Designing a nanobody against ribose 5-phosphate isomerase B

How can a binder grip a surface that is both oily and charged? This site on ribose 5-phosphate isomerase B from Acidobacteriota sets two phenylalanines among acidic, basic and polar side chains. Covering aromatic rings can be rewarding, but shielding polar groups from water is costly unless they find new partners.

Target: MADEQTRDRVRALVREVLDNALPAAEEEAGTASPSTSARPASAVPTRFINTAPEQHASPEPPFARDESSKLIITEDDVRGLARGARLRINEGARLTPLAADIVREQGIELVRRASRRGSRASKLVAVGADHGGYKMKEELKTFLAELGHHAHDFGTNSEDAVDYPDFAHAVARAVADGEAEVGIIIDGAGVGSAMTANKVPGVRAAACYTVAVAQNSREHNDANVLTLGSKTINTEQMREIVRAWLNTEISEDRHRKRVAKIVAVERQYSC

Starting nanobody: DVQLQASGGGSVQAGGSLRLSCVASQNIYDAIALGWYRQVPGSQRERVALIVYSSKVYAGSVEGRFTISRDNAKNSIYLQMNNLKPEDSAVYYCRAYLGGEYWGQGTQVTVSS

Predicted complex (target, then binder):
Amino acid sequence: MADEQTRDRVRALVREVLDNALPAAEEEAGTASPSTSARPASAVPTRFINTAPEQHASPEPPFARDESSKLIITEDDVRGLARGARLRINEGARLTPLAADIVREQGIELVRRASRRGSRASKLVAVGADHGGYKMKEELKTFLAELGHHAHDFGTNSEDAVDYPDFAHAVARAVADGEAEVGIIIDGAGVGSAMTANKVPGVRAAACYTVAVAQNSREHNDANVLTLGSKTINTEQMREIVRAWLNTEISEDRHRKRVAKIVAVERQYSC
Amino acid sequence: DVQLQASGGGSVQAGGSLRLSCVASQNIYDAIALGWYRQVPGSQRERVALIVYSSKVYAGSVEGRFTISRDNAKNSIYLQMNNLKPEDSAVYYCRAYLGGEYWGQGTQVTVSS
């Protein structure tokens, strides 16, 4: 699964199993004020947990699903869980009336924990679009609020023709300056907005048309700006891509080392 | 910190005009965005006009009647409001994205029917 969801090996297998019986575990958020532009420096040699992490004192029973990255748990978040399943939710999460009814009727055990994957419960997201992306940007803002995120909307405000580079530039600058944690830009194809955003130092923009590409752009490339093409994806695809993108983070040192080479190329040509 | 000082509000008859001004305490040349917002008591603050680099965009309810502009030499942002209607009555706030997000303290506009 994509969002604060699970590990690689488990995700693939779990989806197949959850379709039939057992939704594993699922999935985790953090932080801080959105004022920082930087990821942590790459001085993280010991970074990763081998089998060791957090060698917690005792193992926990498996969760059927992990929605701990969300502040509001809806019917969709509990749909398909087996009777008696264990659902991990955020310590502060609330359920909608429909979700609460399902939980009660199915005997679902709510287990309140912090996000497992280090993803945050809330992010500050800069958003922008040209006229071709305007309607999808308005849908995106609604969806971000449903996910518990905050949007800073740099426009546009209607379908009246505008020049996409201005809006891509604004979103990229908000991310580079640390005002927003990440940015999302929508134009007709998404390509020109990515080109524009990538001219701003500190930005790694990726045009993503599938969930798999969105996950890769985060996990392998540490992208901090997503661009979408309103003429190439629909609203349902946009929601899936954005959820996956926001819920995935870079986690391995080998990927961080390659990202550092991207940064080095940028520095070579910067004043 | 950047300080924004809004002024130019007041009372006017429907159909009249007002010009709002907002002076920044530092240079606005490199601002990401500059805007005017308004708020009626009990409602959420809404965006009225925005300058994003070279683009100007407006709320549909004010298009054709309001014009946003800037004067970098005076570190100022303006909102020219023509053909004012009673529903334009609100507190108007300027906003700047300028190495961070900053708000003016607001200026009251009251339009009599």

All structures and outcomes here are model predictions, not laboratory measurements. Residues are numbered sequentially along each chain, without an antibody numbering scheme. Each trial alters the working design, the best so far, and is compared with it.

1. Problem: Binder Y58 in CDR2 only grazes target N157. What does Y58M, trading a ring for a flexible chain, do? Solution: Predicted binding is about the same, and the working design stays. Methionine also just brushes N157, while binder Y97 picks up target A174. This position probably lies too near the edge for the swap to matter.

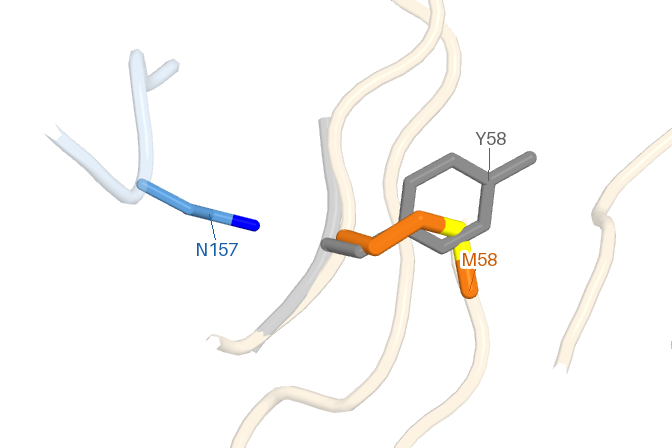
Y58M near target N157, with the old side chain gray, the new one orange and target residues blue. Only one of the repeated predictions is pictured each time, with dashes for its possible hydrogen bonds; the text follows the consensus of the predictions, so the two can differ.

2. Problem: Binder Y53 in CDR2 rests against target D166, H169 and A170 and hydrogen-bonds to R173. How does Y53K fare? Solution: The variant is predicted to bind more weakly and is set aside. Lysine still lies against D166 and H169, but loses A170 and the hydrogen bond. Its positive charge also sits near R173, so repulsion probably adds to the loss.

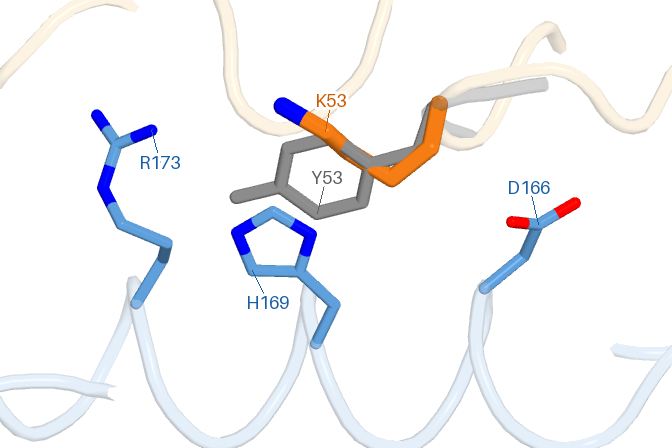
Y53K with target D166, H169 and R173.

3. Problem: Binder V57 in CDR2 contacts target N157 and F167. What follows from V57N, which puts a polar amide there? Solution: By the model, this variant is far less likely to bind, and valine stays. Asparagine touches target T156 and hydrogen-bonds to both the side chain and backbone of N157, but leaves F167. Binder R47 also presses against N157 and comes near the like-charged target K141. The new bonds may not repay the cost of taking an amide out of water.

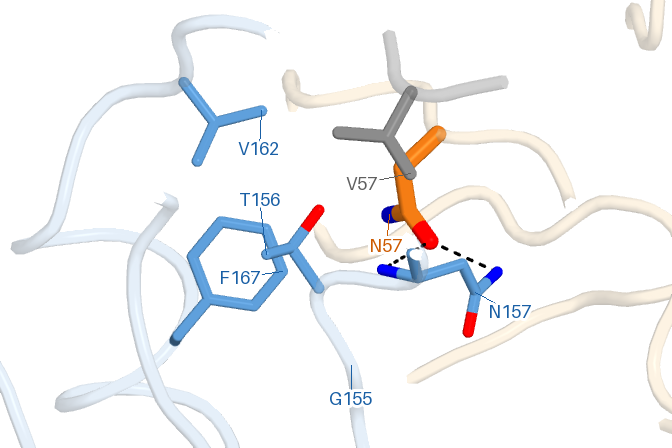
V57N among target G155, T156, N157, V162 and F167.

4. Problem: Binder S54 in CDR2 hydrogen-bonds to target D166. What is the effect of S54P? Solution: Binding becomes much less likely, by the model, and the substitution is dropped. No reliable arrangement of the complex emerges, so there are no new contacts to read. Proline has neither a hydroxyl nor a backbone NH to offer aspartate, and it may also distort the loop.

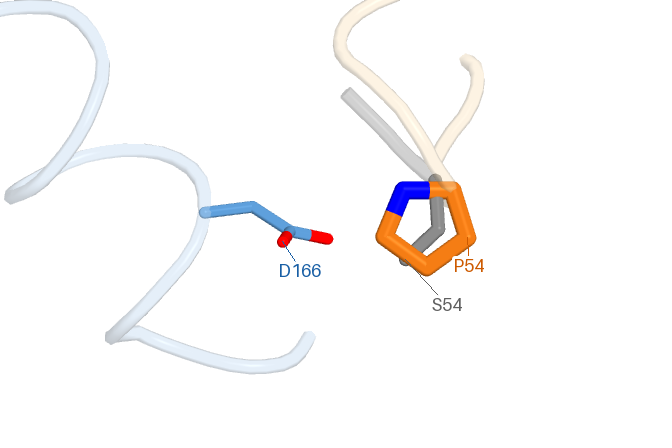
S54P laid onto the earlier pose, beside target D166.

5. Problem: Binder S55 in CDR2 hydrogen-bonds to target D166 through both backbone and side chain, and nestles against D166 and F167. How does S55K, offering a positive charge, compare? Solution: The lysine variant is far less likely to bind, by the model, and serine remains. The model cannot place this binder with confidence. Opposite charges attract, but a long side chain probably cannot fit where the small hydroxyl sits.

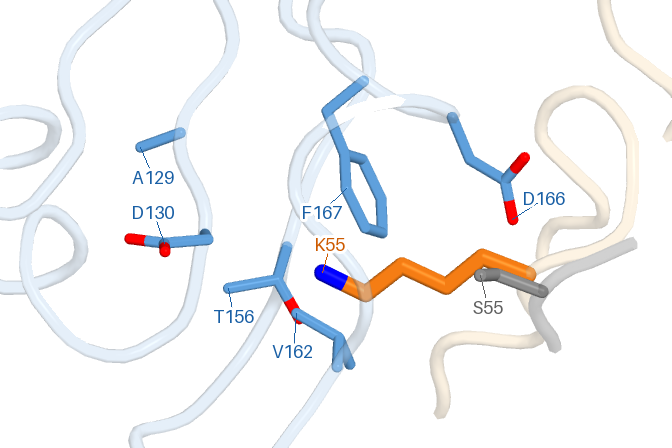
S55K laid onto the earlier pose, with target residues including V162, D166 and F167.

6. Problem: Binder Y58 skims target N157, and binder Y97 in CDR3 lies against target F154. What happens with Y58T and Y97F together? Solution: The pair is predicted to bind more tightly and becomes the working design. T58 remains at the margin, while F97 contacts target H152 and E179 as well as F154. Binder L50 loses touch with F154. Removing the hydroxyl at position 97 may let the ring settle better, but neither substitution can be credited alone.

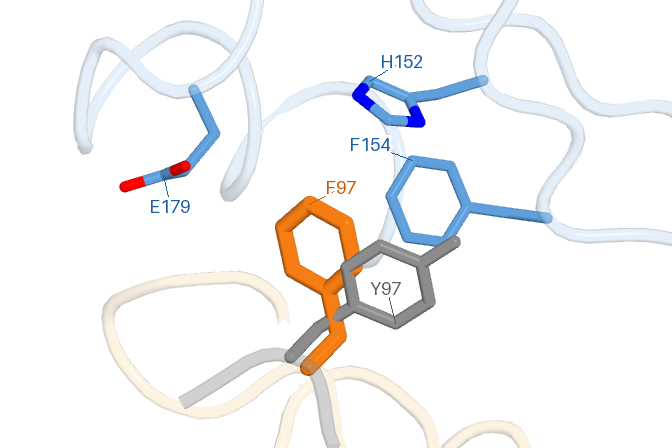
Y97F with target H152, F154 and E179.

7. Problem: Binder V57 now leans on target N157 alone. What comes of shortening it with V57A? Solution: The model makes binding more likely, and alanine is carried forward. It only lightly touches target T156 and N157, while binder L50 moves into contact with N157. Taken with the asparagine result, this suggests that a small nonpolar group suits the spot, perhaps by leaving its neighbours room to settle.

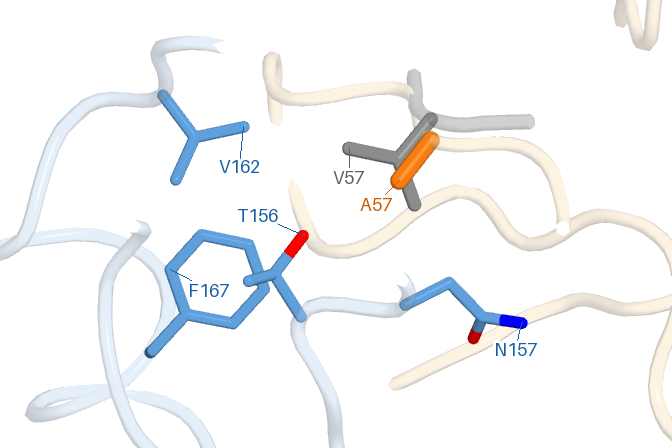
V57A among target T156, N157, V162 and F167.

8. Problem: Binder G99 in CDR3 makes only glancing contact with target E179. What does a rigid ring, G99P, do there? Solution: Predicted binding hardly changes, so glycine stays. The binder shifts, proline rests against target D177 and E179, and the backbone of binder G100 hydrogen-bonds to E179. However, binder A33 loses target F154, and the gains and loss may cancel.

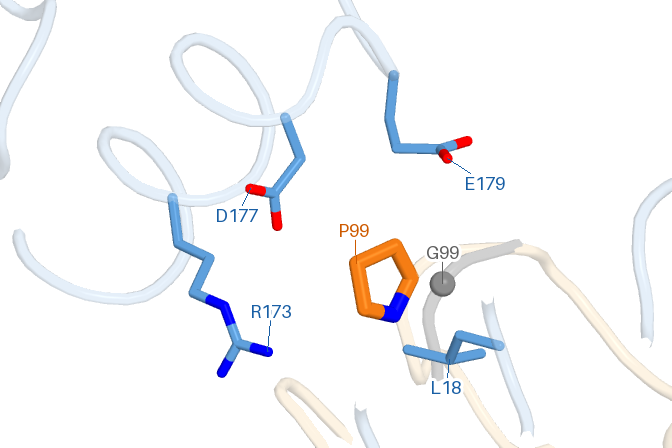
G99P with target L18, R173, D177 and E179.

9. Problem: Binder L50 in CDR2 now sits against target N157. What is the result of L50R? Solution: This variant is far less likely to bind, by the model, and is discarded. It yields no dependable picture of the complex. Leucine has contacted F154 or N157 in different designs, suggesting a sheltered position where arginine's length and charge are hard to accommodate.

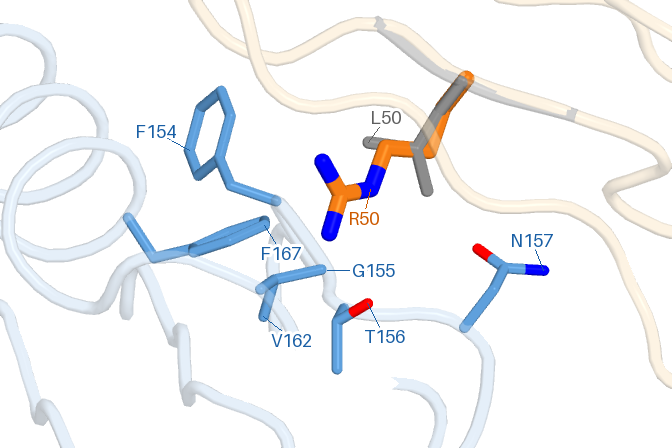
L50R laid onto the earlier pose, with target residues including F154, N157 and F167.

10. Problem: Binder G99 still just skirts target E179. How does G99R fare? Solution: Tighter binding is predicted, and arginine joins the working design. R99 forms a salt bridge with target D177, and the binder's G100 backbone hydrogen-bonds to E179. Binder D30 gains a salt bridge with target R173, while binder E63 moves away from the like-charged target D160. Since proline also produced the G100 bond without an overall gain, better charge pairing is the likelier explanation.

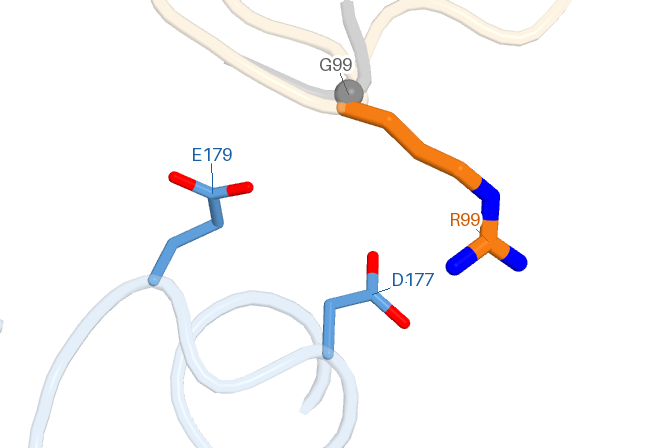
G99R beside target D177 and E179.

11. Problem: Binder S55 holds target D166 by hydrogen bonds and borders target F167. What does the hydrophobic substitution S55I bring? Solution: The model rates binding as much less likely, and serine is retained. No trustworthy binding geometry is found. Isoleucine might seem a natural neighbour for phenylalanine, but like lysine it adds bulk and removes the hydroxyl, which probably explains both results.

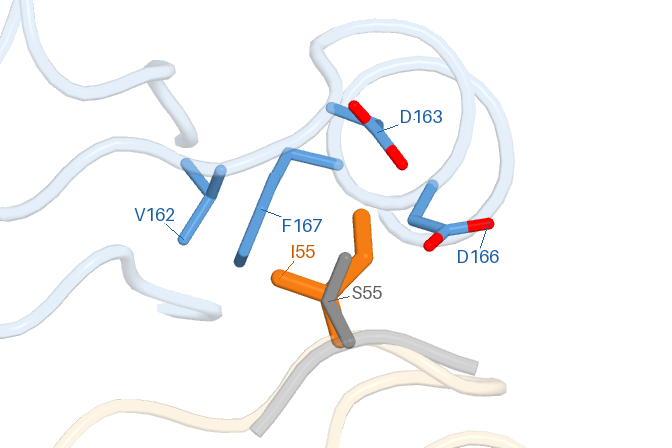
S55I laid onto the earlier pose, with target V162, D163, D166 and F167.

12. Problem: Binder A59 in CDR2 brushes target N157, and binder R99 pairs with target D177. What do A59V and R99Y do together? Solution: Much weaker binding is predicted, and neither is kept. The binder shifts and V59 presses on N157, while Y99 only grazes target V10, R173, D177 and E179. The D177 salt bridge disappears, binder R47 loses one hydrogen bond to N157, and binder E63 again nears target D160. Lost charge pairing and crowding at N157 could both contribute; this trial cannot separate them.

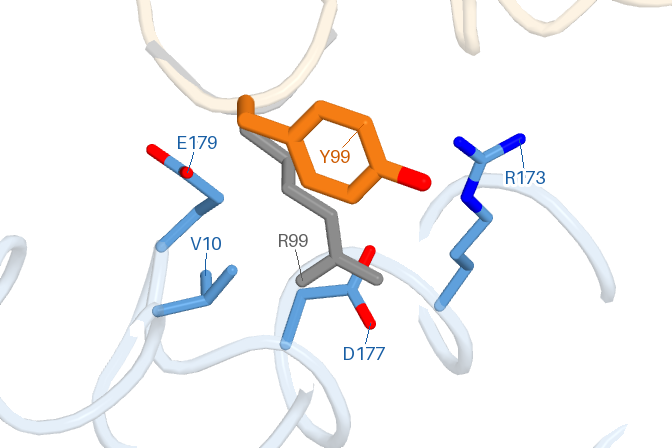
R99Y with target V10, R173, D177 and E179.

13. Problem: Binder T58 lightly touches target N157 and S158, while binder F97 lies against target H152, F154 and E179. What if T58Y and F97Y restore both tyrosines? Solution: The variant is predicted to bind more weakly, so the working design stands. Both positions keep their partners, although the binder shifts and its E63 approaches target D160. The contacts explain little, but the result agrees with trial 6 in favoring T58 and F97 as a pair.

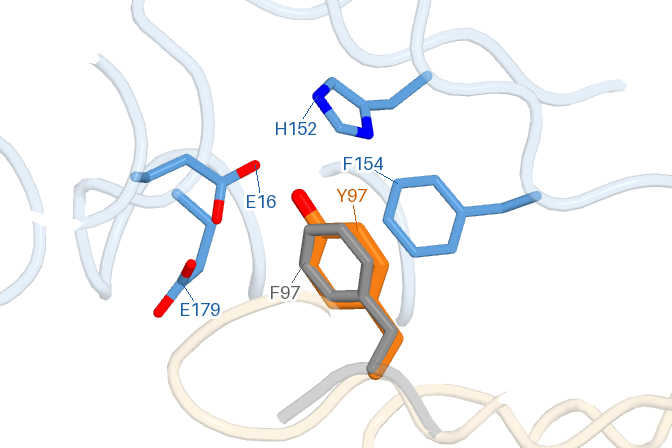
F97Y with target E16, H152, F154 and E179.

14. Problem: Binder D30 in CDR1 meets target R173 through a backbone hydrogen bond and a salt bridge. What does D30P change? Solution: Predicted binding is essentially level, and aspartate stays. Proline keeps the backbone bond and gives up the salt bridge. That charge pair may contribute little, or a stiffer loop may offset its loss.

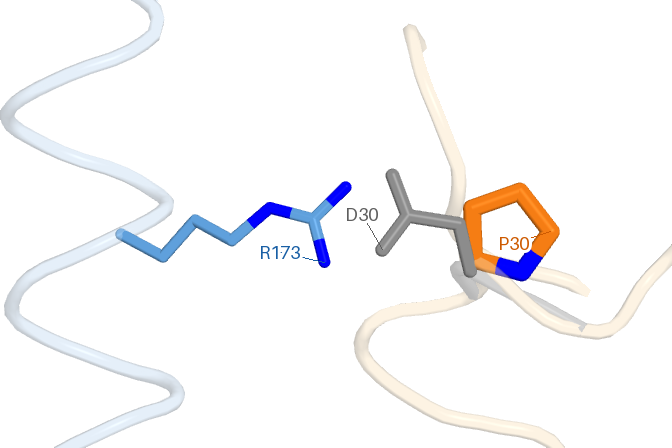
D30P beside target R173.

The best design overall comes from trial 10 and carries V57A, Y58T, Y97F and G99R. By the model, it is far more likely to bind than the starting nanobody, and its interface is predicted with confidence.

Final nanobody: DVQLQASGGGSVQAGGSLRLSCVASQNIYDAIALGWYRQVPGSQRERVALIVYSSKATAGSVEGRFTISRDNAKNSIYLQMNNLKPEDSAVYYCRAFLRGEYWGQGTQVTVSS

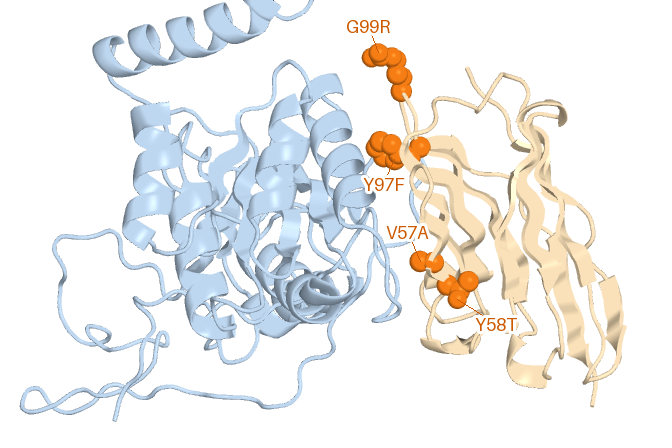
The final complex, with the target pale blue, the binder pale orange and side chains that differ from the start as orange spheres.

What does this target want from a binder? The predictions favor a compact CDR2 against the helix bearing target D166 and F167. Binder S54 and S55 supply small hydrogen-bond donors to D166, V52 covers F167, and Y53 offers a broad ring with a hydrogen bond to target R173. Target F154 takes nonpolar cover from binder I32, A33 and F97, the last favored together with T58. Opposite charges complete the interface: binder R99 meets target D177, and framework R47, never varied here, pairs with target D153 and hydrogen-bonds to N157.

The predictions also favor a small nonpolar side chain at binder position 57, while position 30 tolerates losing its charge. They argue against proline at 54, bulk at 55, lysine at 53, arginine at 50, asparagine at 57, and the combination of V59 with Y99.